# Fitting an antibody to a RelE/ParE family toxin

How do you bind a surface where oily side chains sit among charged ones? Burying the hydrocarbon is favorable, but any charge or backbone group covered along with it loses water and needs a new partner. That is the problem posed by our target, a type II toxin-antitoxin system RelE/ParE family toxin from Eggerthellaceae.

Here is the target: MTGEEARPYQVLLTEGAKQTYKRIPSGKALNRIDRMLDVLDTVPDIGSVYRPLYEAATPPFELKVVYADRYGIYYRVLEEIGQVHVYYIEDQRRDPLNRFSC

And here is our starting antibody Fv: VH: QVQLVQSGAEVKKPGASVKVSCKASGYTFTSFLINWMRQAPGQGLEWMGWIFPKTGYTTYADKFQGRVTFTLDTSISTAYMELSRLRSDDTAVYYCARGGGNRTYLAYWGQGTLVTVSS VL: DVVMTQSPLSLPVTLGQPASISCRSSQSVLNSNGKNYLHWYLQKPGQSPQLLIYLASNRASGVPDRFSGSGSGTDFTLKISRVEAEDVGVYYCMQTVSDPWTFGQGTKLEIK

The predicted pose of the binder on its target:
Amino acid sequence: MTGEEARPYQVLLTEGAKQTYKRIPSGKALNRIDRMLDVLDTVPDIGSVYRPLYEAATPPFELKVVYADRYGIYYRVLEEIGQVHVYYIEDQRRDPLNRFSC
Amino acid sequence: QVQLVQSGAEVKKPGASVKVSCKASGYTFTSFLINWMRQAPGQGLEWMGWIFPKTGYTTYADKFQGRVTFTLDTSISTAYMELSRLRSDDTAVYYCARGGGNRTYLAYWGQGTLVTVSS
Amino acid sequence: DVVMTQSPLSLPVTLGQPASISCRSSQSVLNSNGKNYLHWYLQKPGQSPQLLIYLASNRASGVPDRFSGSGSGTDFTLKISRVEAEDVGVYYCMQTVSDPWTFGQGTKLEIK
């Protein structure tokens, strides 16, 4: 064992993200999402800072994004409490102006 | 002590494939990303993607999508990179590297594998 | 893609003198967590790269304190307070804020 011990993160989905997850019809897509969520509990830094093309598609605060199948997983890292909060799981074929609607 | 030991140099013809191995030791293989980079002679470094051994999940840089495949044999703590349809401009030293902690910087590098593609 | 631009590309230095290498990114590498996802590597002649500095300013284990990193956002500097013969090689900056992860073109440090 060498180096600094890796600190696991707890991955938590918002209620909205949970509802989107439950409505995904493809088991293959769900499996890919699950595997990516498992990466995030270990190395959440792999996501890119989301930079929307349009101001109207801007989320209310800075999010990171990773892609699993055709879905974007949009999240924040709360370093001080060791948590990853998944705010949105959005089908990338959906119009960007409608992705982050309540 | 963390070590990544790569397979030996390869000489290939255009159109062939090459598979480079990266054997890890000194840490829990499934807990860290394995990244792949390459460096053409006299040139800089180029990131090719990563694989997460715990789940087998892969990400490939767009430039390599469709030609590169990352695989694992977790029973021997080994990662593989296979590049297909080789061209002369794929001649490079290929590196594997492990991240540090739960971050993305590349803390530990393999010794490199020279792949020469001669026409 | 985030383009990383280093200067100078060639850096002849007298032993014992300081050296400074600049890295500029085409987009900010600063994350909302206050960390800059900018890392420095040294590739000595005939060797693989080795990590020097991570997250802009943190020295990797075993790296002498004559190496320091600074900067934020888009402009970063690696400094060597007194160059030693073992510091010869090519220095690379790397960003990991955005896919694809990218390296600078390298700065070759030589003893003159």

Every structure and outcome we discuss is a model's prediction, and none comes from a laboratory measurement. Antibody residues carry H: or L: for the heavy or light chain, target residues have no prefix, and numbering runs sequentially along each chain. Each step mutates the best design so far, which we call the parent, and is judged against it.

## H:Thr55Lys and L:Val97Ala

We begin with H:Thr55Lys in CDR-H2 and L:Val97Ala in CDR-L3, which together leave predicted binding about the same. The lysine keeps the hydrogen bond from its backbone to Arg35, and trades packing on that residue for a salt bridge with Asp38. The alanine, like the valine, only grazes the loop from Gly47 to Val49. A new salt bridge does not guarantee a net gain, and we keep the parent.

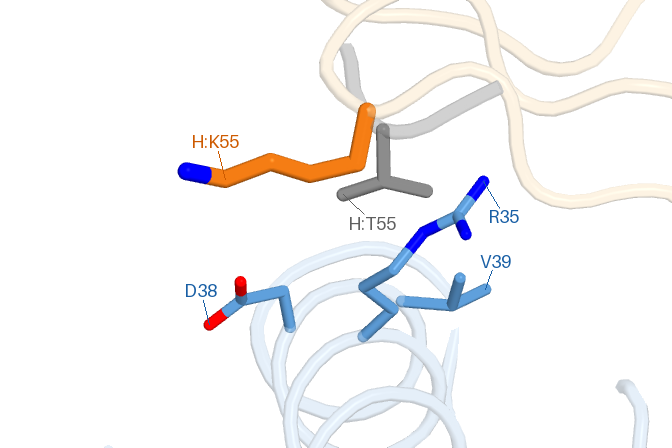
H:Thr55Lys beside Arg35, Asp38 and Val39, with the old side chain gray, the new one orange and target residues blue. Each close-up shows one of several predicted models, with close polar atoms joined by dashes; the discussion ignores those that don't recur across predictions.

## H:Asn102Leu

H:Asn102Leu, in CDR-H3, is predicted to weaken binding. The asparagine lies against Tyr9 and hydrogen-bonds to the backbone of Arg7. Leucine touches Ala6 and Tyr9 but cannot make that bond, and H:Phe32 loses contact with Ala6. The polar amide seems to matter here, so asparagine stays.

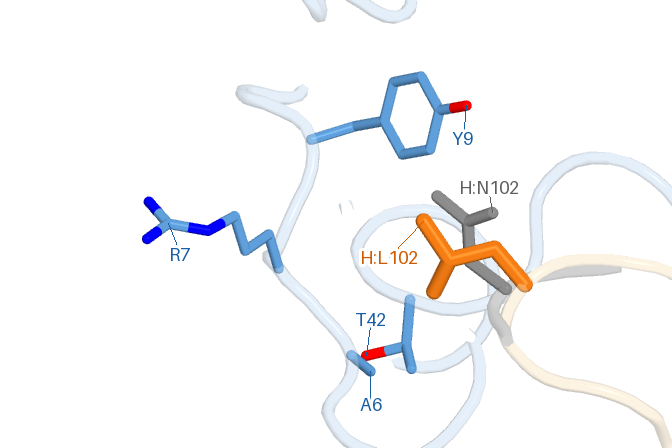
H:Asn102Leu with the target's Ala6, Arg7, Tyr9 and Thr42.

## H:Trp50Leu and H:Asn102Tyr

With H:Trp50Leu in CDR-H2 and H:Asn102Tyr in CDR-H3, predicted binding is far weaker. Tryptophan spans Val39 and Ile46, whereas leucine reaches only Ile46. The tyrosine rests on Arg7 and Tyr9 without the bond to the backbone. Neighbors shift too: H:Lys54 gains a hydrogen bond to Thr42, while H:Tyr57 loses its bond to the Tyr67 backbone. Either mutation could be costly, and neither is kept.

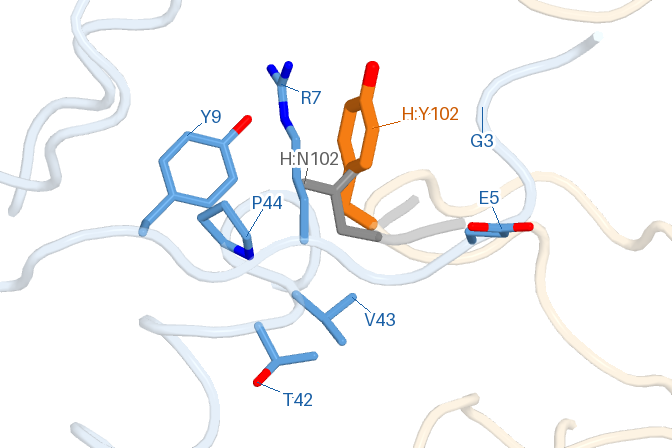
H:Asn102Tyr among target residues including Arg7, Tyr9 and Thr42.

## H:Thr104Arg

H:Thr104Arg makes the antibody far less likely to bind, by the model. This CDR-H3 threonine sits against Asp45 and Ile46. An arginine near an aspartate may sound attractive, but the variant cannot be placed reliably on the target. Perhaps there is no room for so long a side chain. We retain threonine.

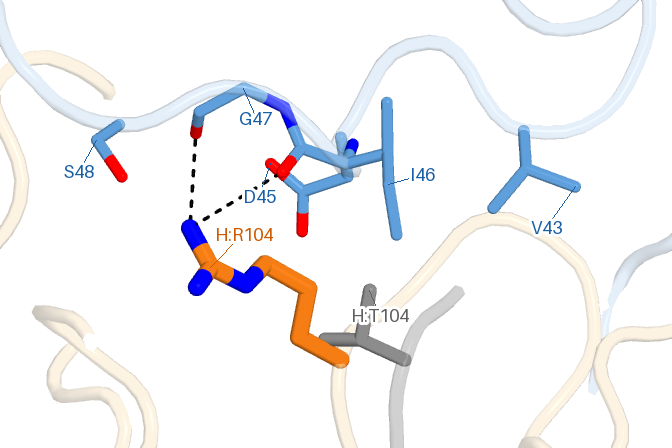
H:Thr104Arg with target loop residues including Asp45 and Ile46.

## L:Asn31Lys

In CDR-L1, L:Asn31Lys comes out about level with the parent by the score. Asparagine only skims Val49, Glu62 and Lys64. Lysine leans on Val49 and hydrogen-bonds to the backbones of Asp45 and Gly47, while L:Ser32 gains a bond to Lys64. The cost of ordering and desolvating a lysine may cancel these gains. The parent stands.

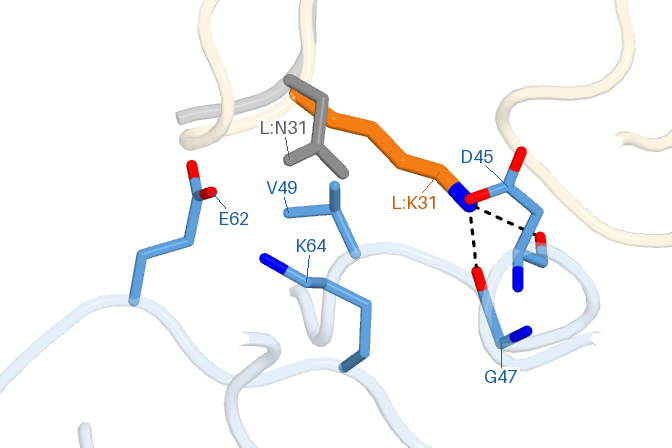
L:Asn31Lys near Asp45, Gly47, Val49, Glu62 and Lys64.

## L:Val97Trp

L:Val97Trp makes no appreciable difference to predicted binding. The large ring reaches Val49 and Arg51, where valine hardly met the target, but L:Ser32 comes away from Glu62. Taken with the earlier alanine, this suggests a position tolerant of size. We stay with valine.

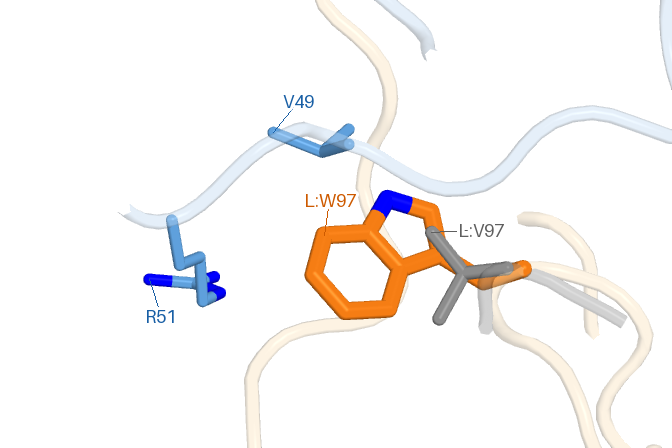
L:Val97Trp alongside the target's Val49 and Arg51.

## H:Leu33Trp and H:Arg103Phe

The pair H:Leu33Trp and H:Arg103Phe is far inferior by the score. In CDR-H1, tryptophan keeps leucine's contact with Val43 and adds Ile46. In CDR-H3, phenylalanine gives up arginine's salt bridges to Asp45 and Glu79 and scarcely reaches the target. Losing that charge pairing is the likelier cause, although the step does not separate the mutations. Both are dropped.

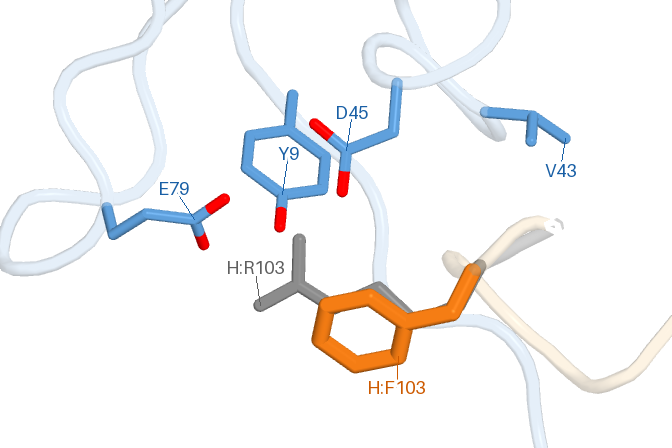
H:Arg103Phe with Tyr9, Val43, Asp45 and Glu79 of the target.

## H:Trp50Ser

Predicted binding is weaker with H:Trp50Ser. The indole covered Val39 and Ile46, and serine merely brushes the latter. H:Phe52 picks up Val43, but H:Thr104 loses Ile46 and H:Tyr57 loses Arg35. With this position now changed alone, we can infer that the hydrophobic patch favors a broad side chain over it. Tryptophan remains.

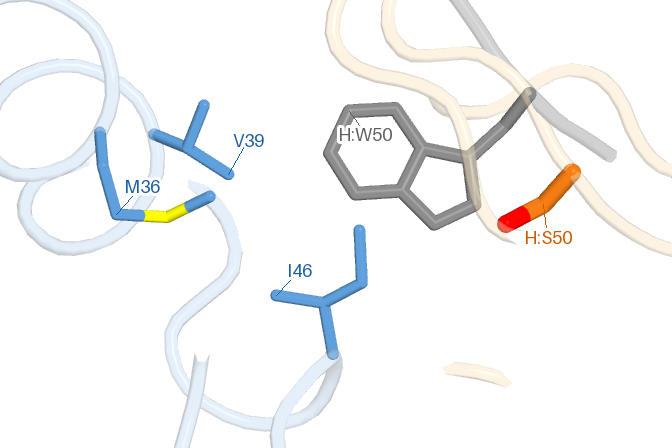
H:Trp50Ser facing Met36, Val39 and Ile46.

## H:Thr55Glu and H:Arg103Asn

Combining H:Thr55Glu with H:Arg103Asn is predicted to weaken binding greatly. No dependable arrangement of the complex emerges, so we reason from the parent. Asparagine removes the positive charge that paired with Asp45 and Glu79, and glutamate brings a negative one near Asp38, though also near Arg35. Both may contribute, and we carry neither forward.

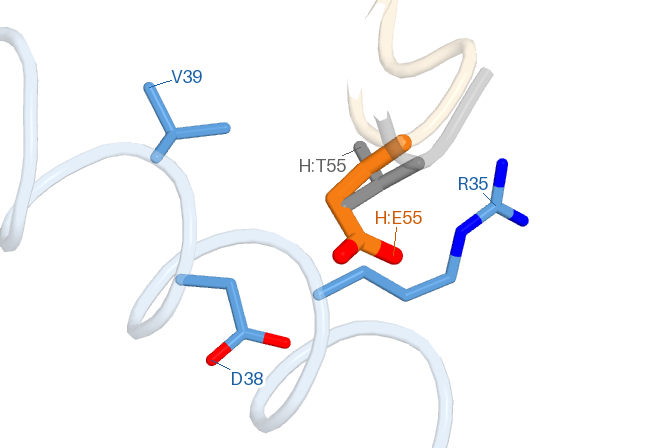
H:Thr55Glu with the target helix residues Arg35, Asp38 and Val39.

## H:Asn102Ser and L:Trp101Tyr

A variant carrying H:Asn102Ser and L:Trp101Tyr is less likely to bind, by the model. Serine is polar, but apparently too short to reproduce asparagine's bond to the Arg7 backbone. In CDR-L3, tryptophan's packing against Ile46 dwindles to a glancing touch from tyrosine. Both smaller residues give something up, so we cannot apportion the loss. The parent is unchanged.

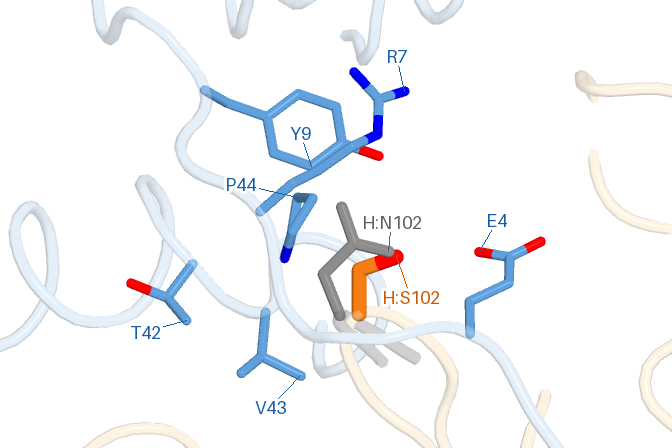
H:Asn102Ser amid target residues including Arg7, Tyr9, Thr42 and Pro44.

## H:Gly26Ser

H:Gly26Ser, in CDR-H1, leaves predicted binding essentially where it was. Neither residue has a lasting contact with the target, which probably explains the indifference. We keep glycine.

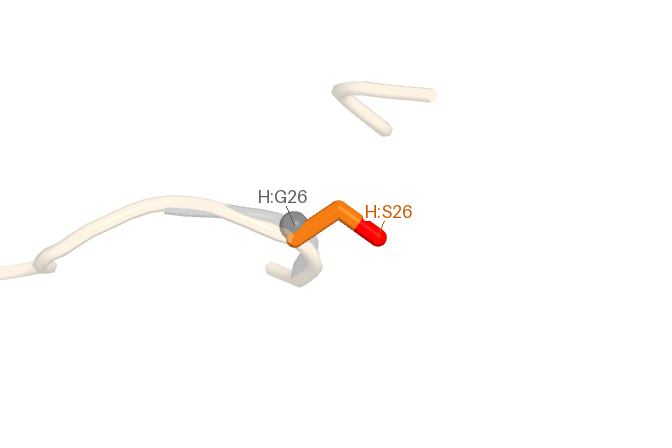
H:Gly26Ser, with no target residue near enough to be drawn.

## H:Thr55Asn

H:Thr55Asn is predicted to strengthen binding. Like threonine, asparagine lies against Arg35 and bonds to it through its own backbone. It gives up contact with Asp38 but adds a hydrogen bond to the backbone of Arg35, and nearby H:Tyr57 gains one to Arg32. The amide seems to have a suitable reach for this part of the helix. This variant becomes the parent.

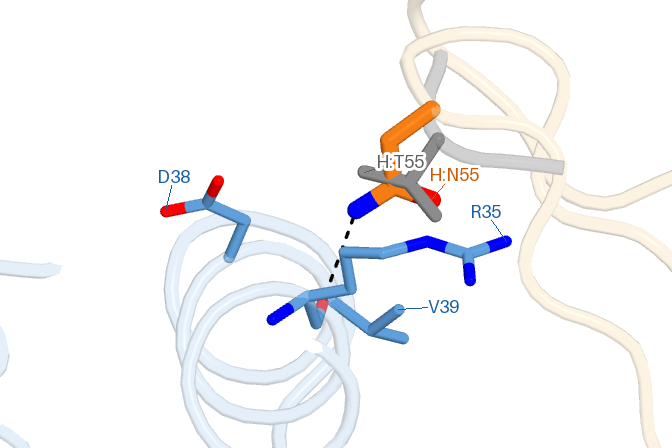
H:Thr55Asn next to Arg35, Asp38 and Val39.

## L:Asn31Gln and L:Ser61Val

Together, L:Asn31Gln and L:Ser61Val roughly tie with the new parent by the score. The longer glutamine turns a faint contact with Lys64 into a hydrogen bond. In CDR-L2, valine loses serine's marginal touch on Thr2. These look like small adjustments, and we adopt neither.

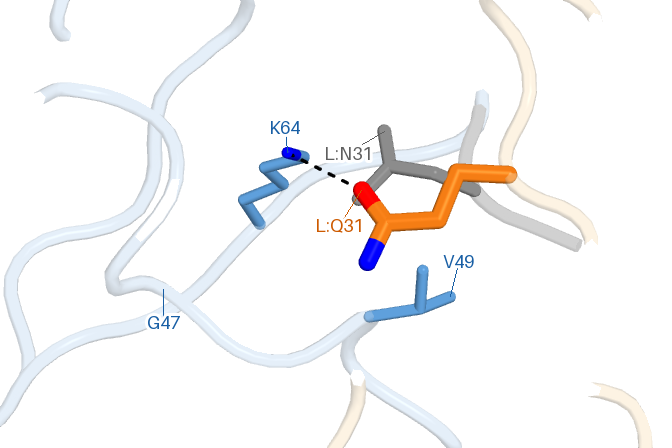
L:Asn31Gln with the target's Gly47, Val49 and Lys64.

## H:Asn55Pro and H:Ala107Asn

After H:Asn55Pro and H:Ala107Asn, predicted binding is much weaker. Proline nestles against Arg35, Asp38 and Val39, but the hydrogen bonds to Arg35 vanish. H:Trp50 also loses Val39, and H:Tyr57 its bond to Arg32. In CDR-H3, the alanine only flicked Thr2, and its replacement makes no stable contact. Proline may be disturbing CDR-H2, though we cannot exclude an effect of the other mutation. Both are discarded.

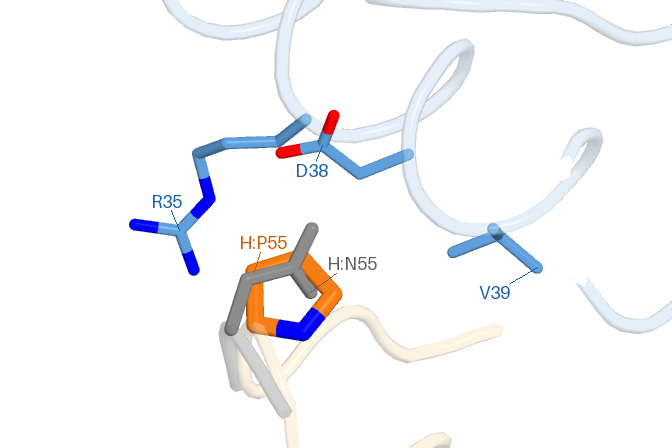
H:Asn55Pro against Arg35, Asp38 and Val39.

## H:Tyr105Lys and L:Val97Leu

By the model, H:Tyr105Lys with L:Val97Leu gives an antibody much less likely to bind. In the parent, the CDR-H3 tyrosine just grazes Thr2 and Glu4, and the valine is similarly peripheral. The variant has no trustworthy bound structure, so the contacts do not explain the loss. The tyrosine might support its own loop, but that is conjecture. We keep the parent.

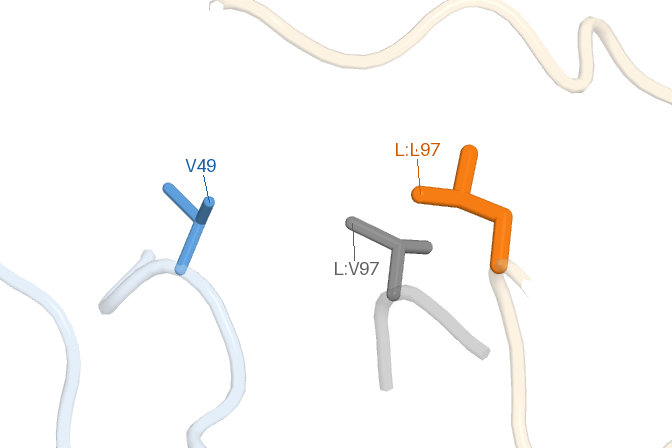
L:Val97Leu with Val49 of the target.

## H:Tyr57Leu and H:Gly101Pro

The design with H:Tyr57Leu and H:Gly101Pro is superior by the score. In CDR-H2, leucine keeps Arg35 and Met36 but surrenders tyrosine's packing on Arg32 and Val39, along with its hydrogen bonds to Arg32 and the Tyr67 backbone. In CDR-H3, proline settles against Glu4, Glu5 and Ala6, a stretch glycine hardly touched, and framework residue L:Tyr54 now meets Glu4.

Proline's added packing, and perhaps a stiffer loop, could account for the gain, but neither mutation is tested alone. Both pass into the new parent.

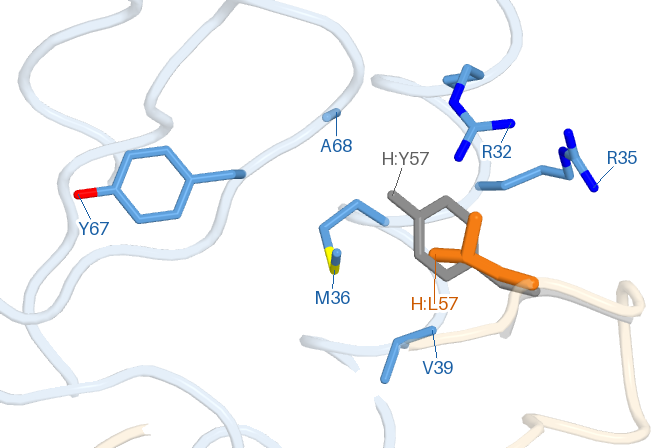
H:Tyr57Leu among target residues including Arg32, Arg35, Met36 and Tyr67.

## H:Leu57Glu and L:Asn31Tyr

H:Leu57Glu and L:Asn31Tyr are together predicted to weaken binding sharply. The model finds no convincing way to seat this variant. Glutamate would put a charge where leucine lay on Met36 and Arg35, and tyrosine might crowd the space near Val49, Glu62 and Lys64. Either explanation is plausible, and we leave both mutations behind.

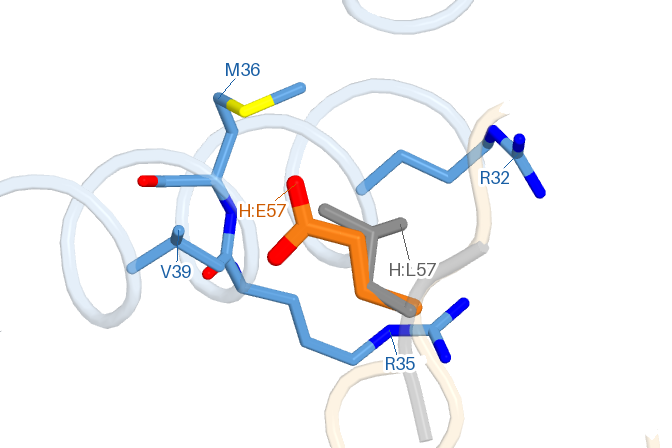
H:Leu57Glu laid onto the parent's pose, with Arg32, Arg35, Met36 and Val39.

## L:Leu30Thr and L:Asn31Asp

With L:Leu30Thr and L:Asn31Asp in CDR-L1, predicted binding is stronger. Neither leucine nor threonine holds a contact with the target. Aspartate turns asparagine's slight touch on Lys64 into a salt bridge, despite lying near the like charge of Glu62. Around it, L:Lys35 gains salt bridges to Asp45 and Glu79, and L:Tyr37 hydrogen-bonds to Lys64.

Earlier variants with lysine or glutamine here made no headway, so the negative charge may be what helps, although threonine could also be reshaping the loop. We keep both.

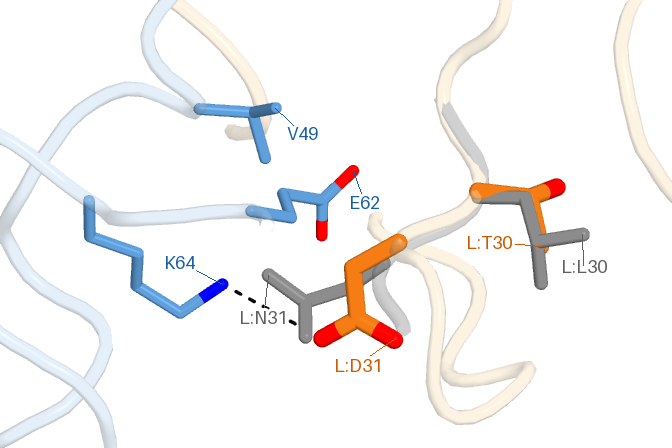
L:Asn31Asp and L:Leu30Thr with Val49, Glu62 and Lys64.

## What this target wants from a binder

The best design of the series carries H:Thr55Asn, H:Tyr57Leu, H:Gly101Pro, L:Leu30Thr and L:Asn31Asp. It is far superior to the start by the score, and its interface is predicted with confidence.

Here is its sequence: VH: QVQLVQSGAEVKKPGASVKVSCKASGYTFTSFLINWMRQAPGQGLEWMGWIFPKNGLTTYADKFQGRVTFTLDTSISTAYMELSRLRSDDTAVYYCARGGPNRTYLAYWGQGTLVTVSS VL: DVVMTQSPLSLPVTLGQPASISCRSSQSVTDSNGKNYLHWYLQKPGQSPQLLIYLASNRASGVPDRFSGSGSGTDFTLKISRVEAEDVGVYYCMQTVSDPWTFGQGTKLEIK

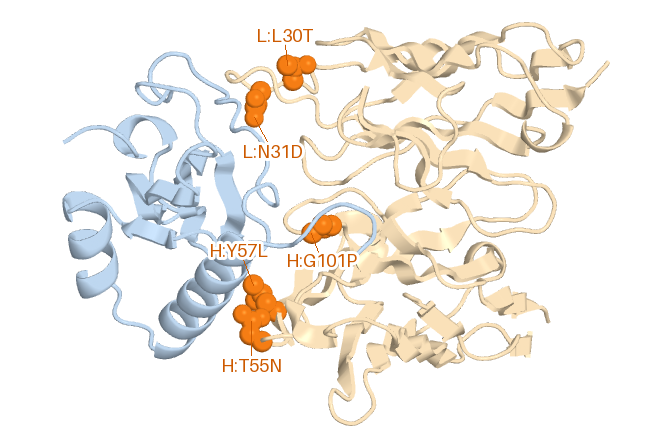
The whole final complex, with the target pale blue, the binder pale orange and side chains that differ from the start as orange spheres.

So let's return to our mixture of oil and charge. Over Met36, Val39, Val43 and Ile46, the predictions favor a broad hydrophobic cover, supplied by H:Trp50, H:Phe52, H:Leu33 and L:Trp101, with the compact H:Thr104 alongside. Where the target offers backbone groups, they favor short amides: H:Asn55 at Arg35, and H:Asn102 at Arg7 and Thr42.

They also favor matching charges locally, with H:Arg103 and L:Lys35 facing Asp45 and Glu79, and L:Asp31 facing Lys64. H:Pro101 against the target's N-terminal stretch and H:Leu57 against its helix are favored as a pair. Remember that our evidence for the charges also comes from combined mutations.

As for what to avoid, the predictions argue most directly against shrinking H:Trp50, making H:Asn102 hydrophobic, or putting a long, charged side chain in place of H:Thr104. The paired steps add caution about neutralizing H:Arg103, replacing H:Tyr105, and substituting proline for H:Asn55 or glutamate for H:Leu57. An added contact often changes nothing by the score. What the model favors is a binder that keeps the hydrophobic patch covered and gives the polar groups around it suitable partners.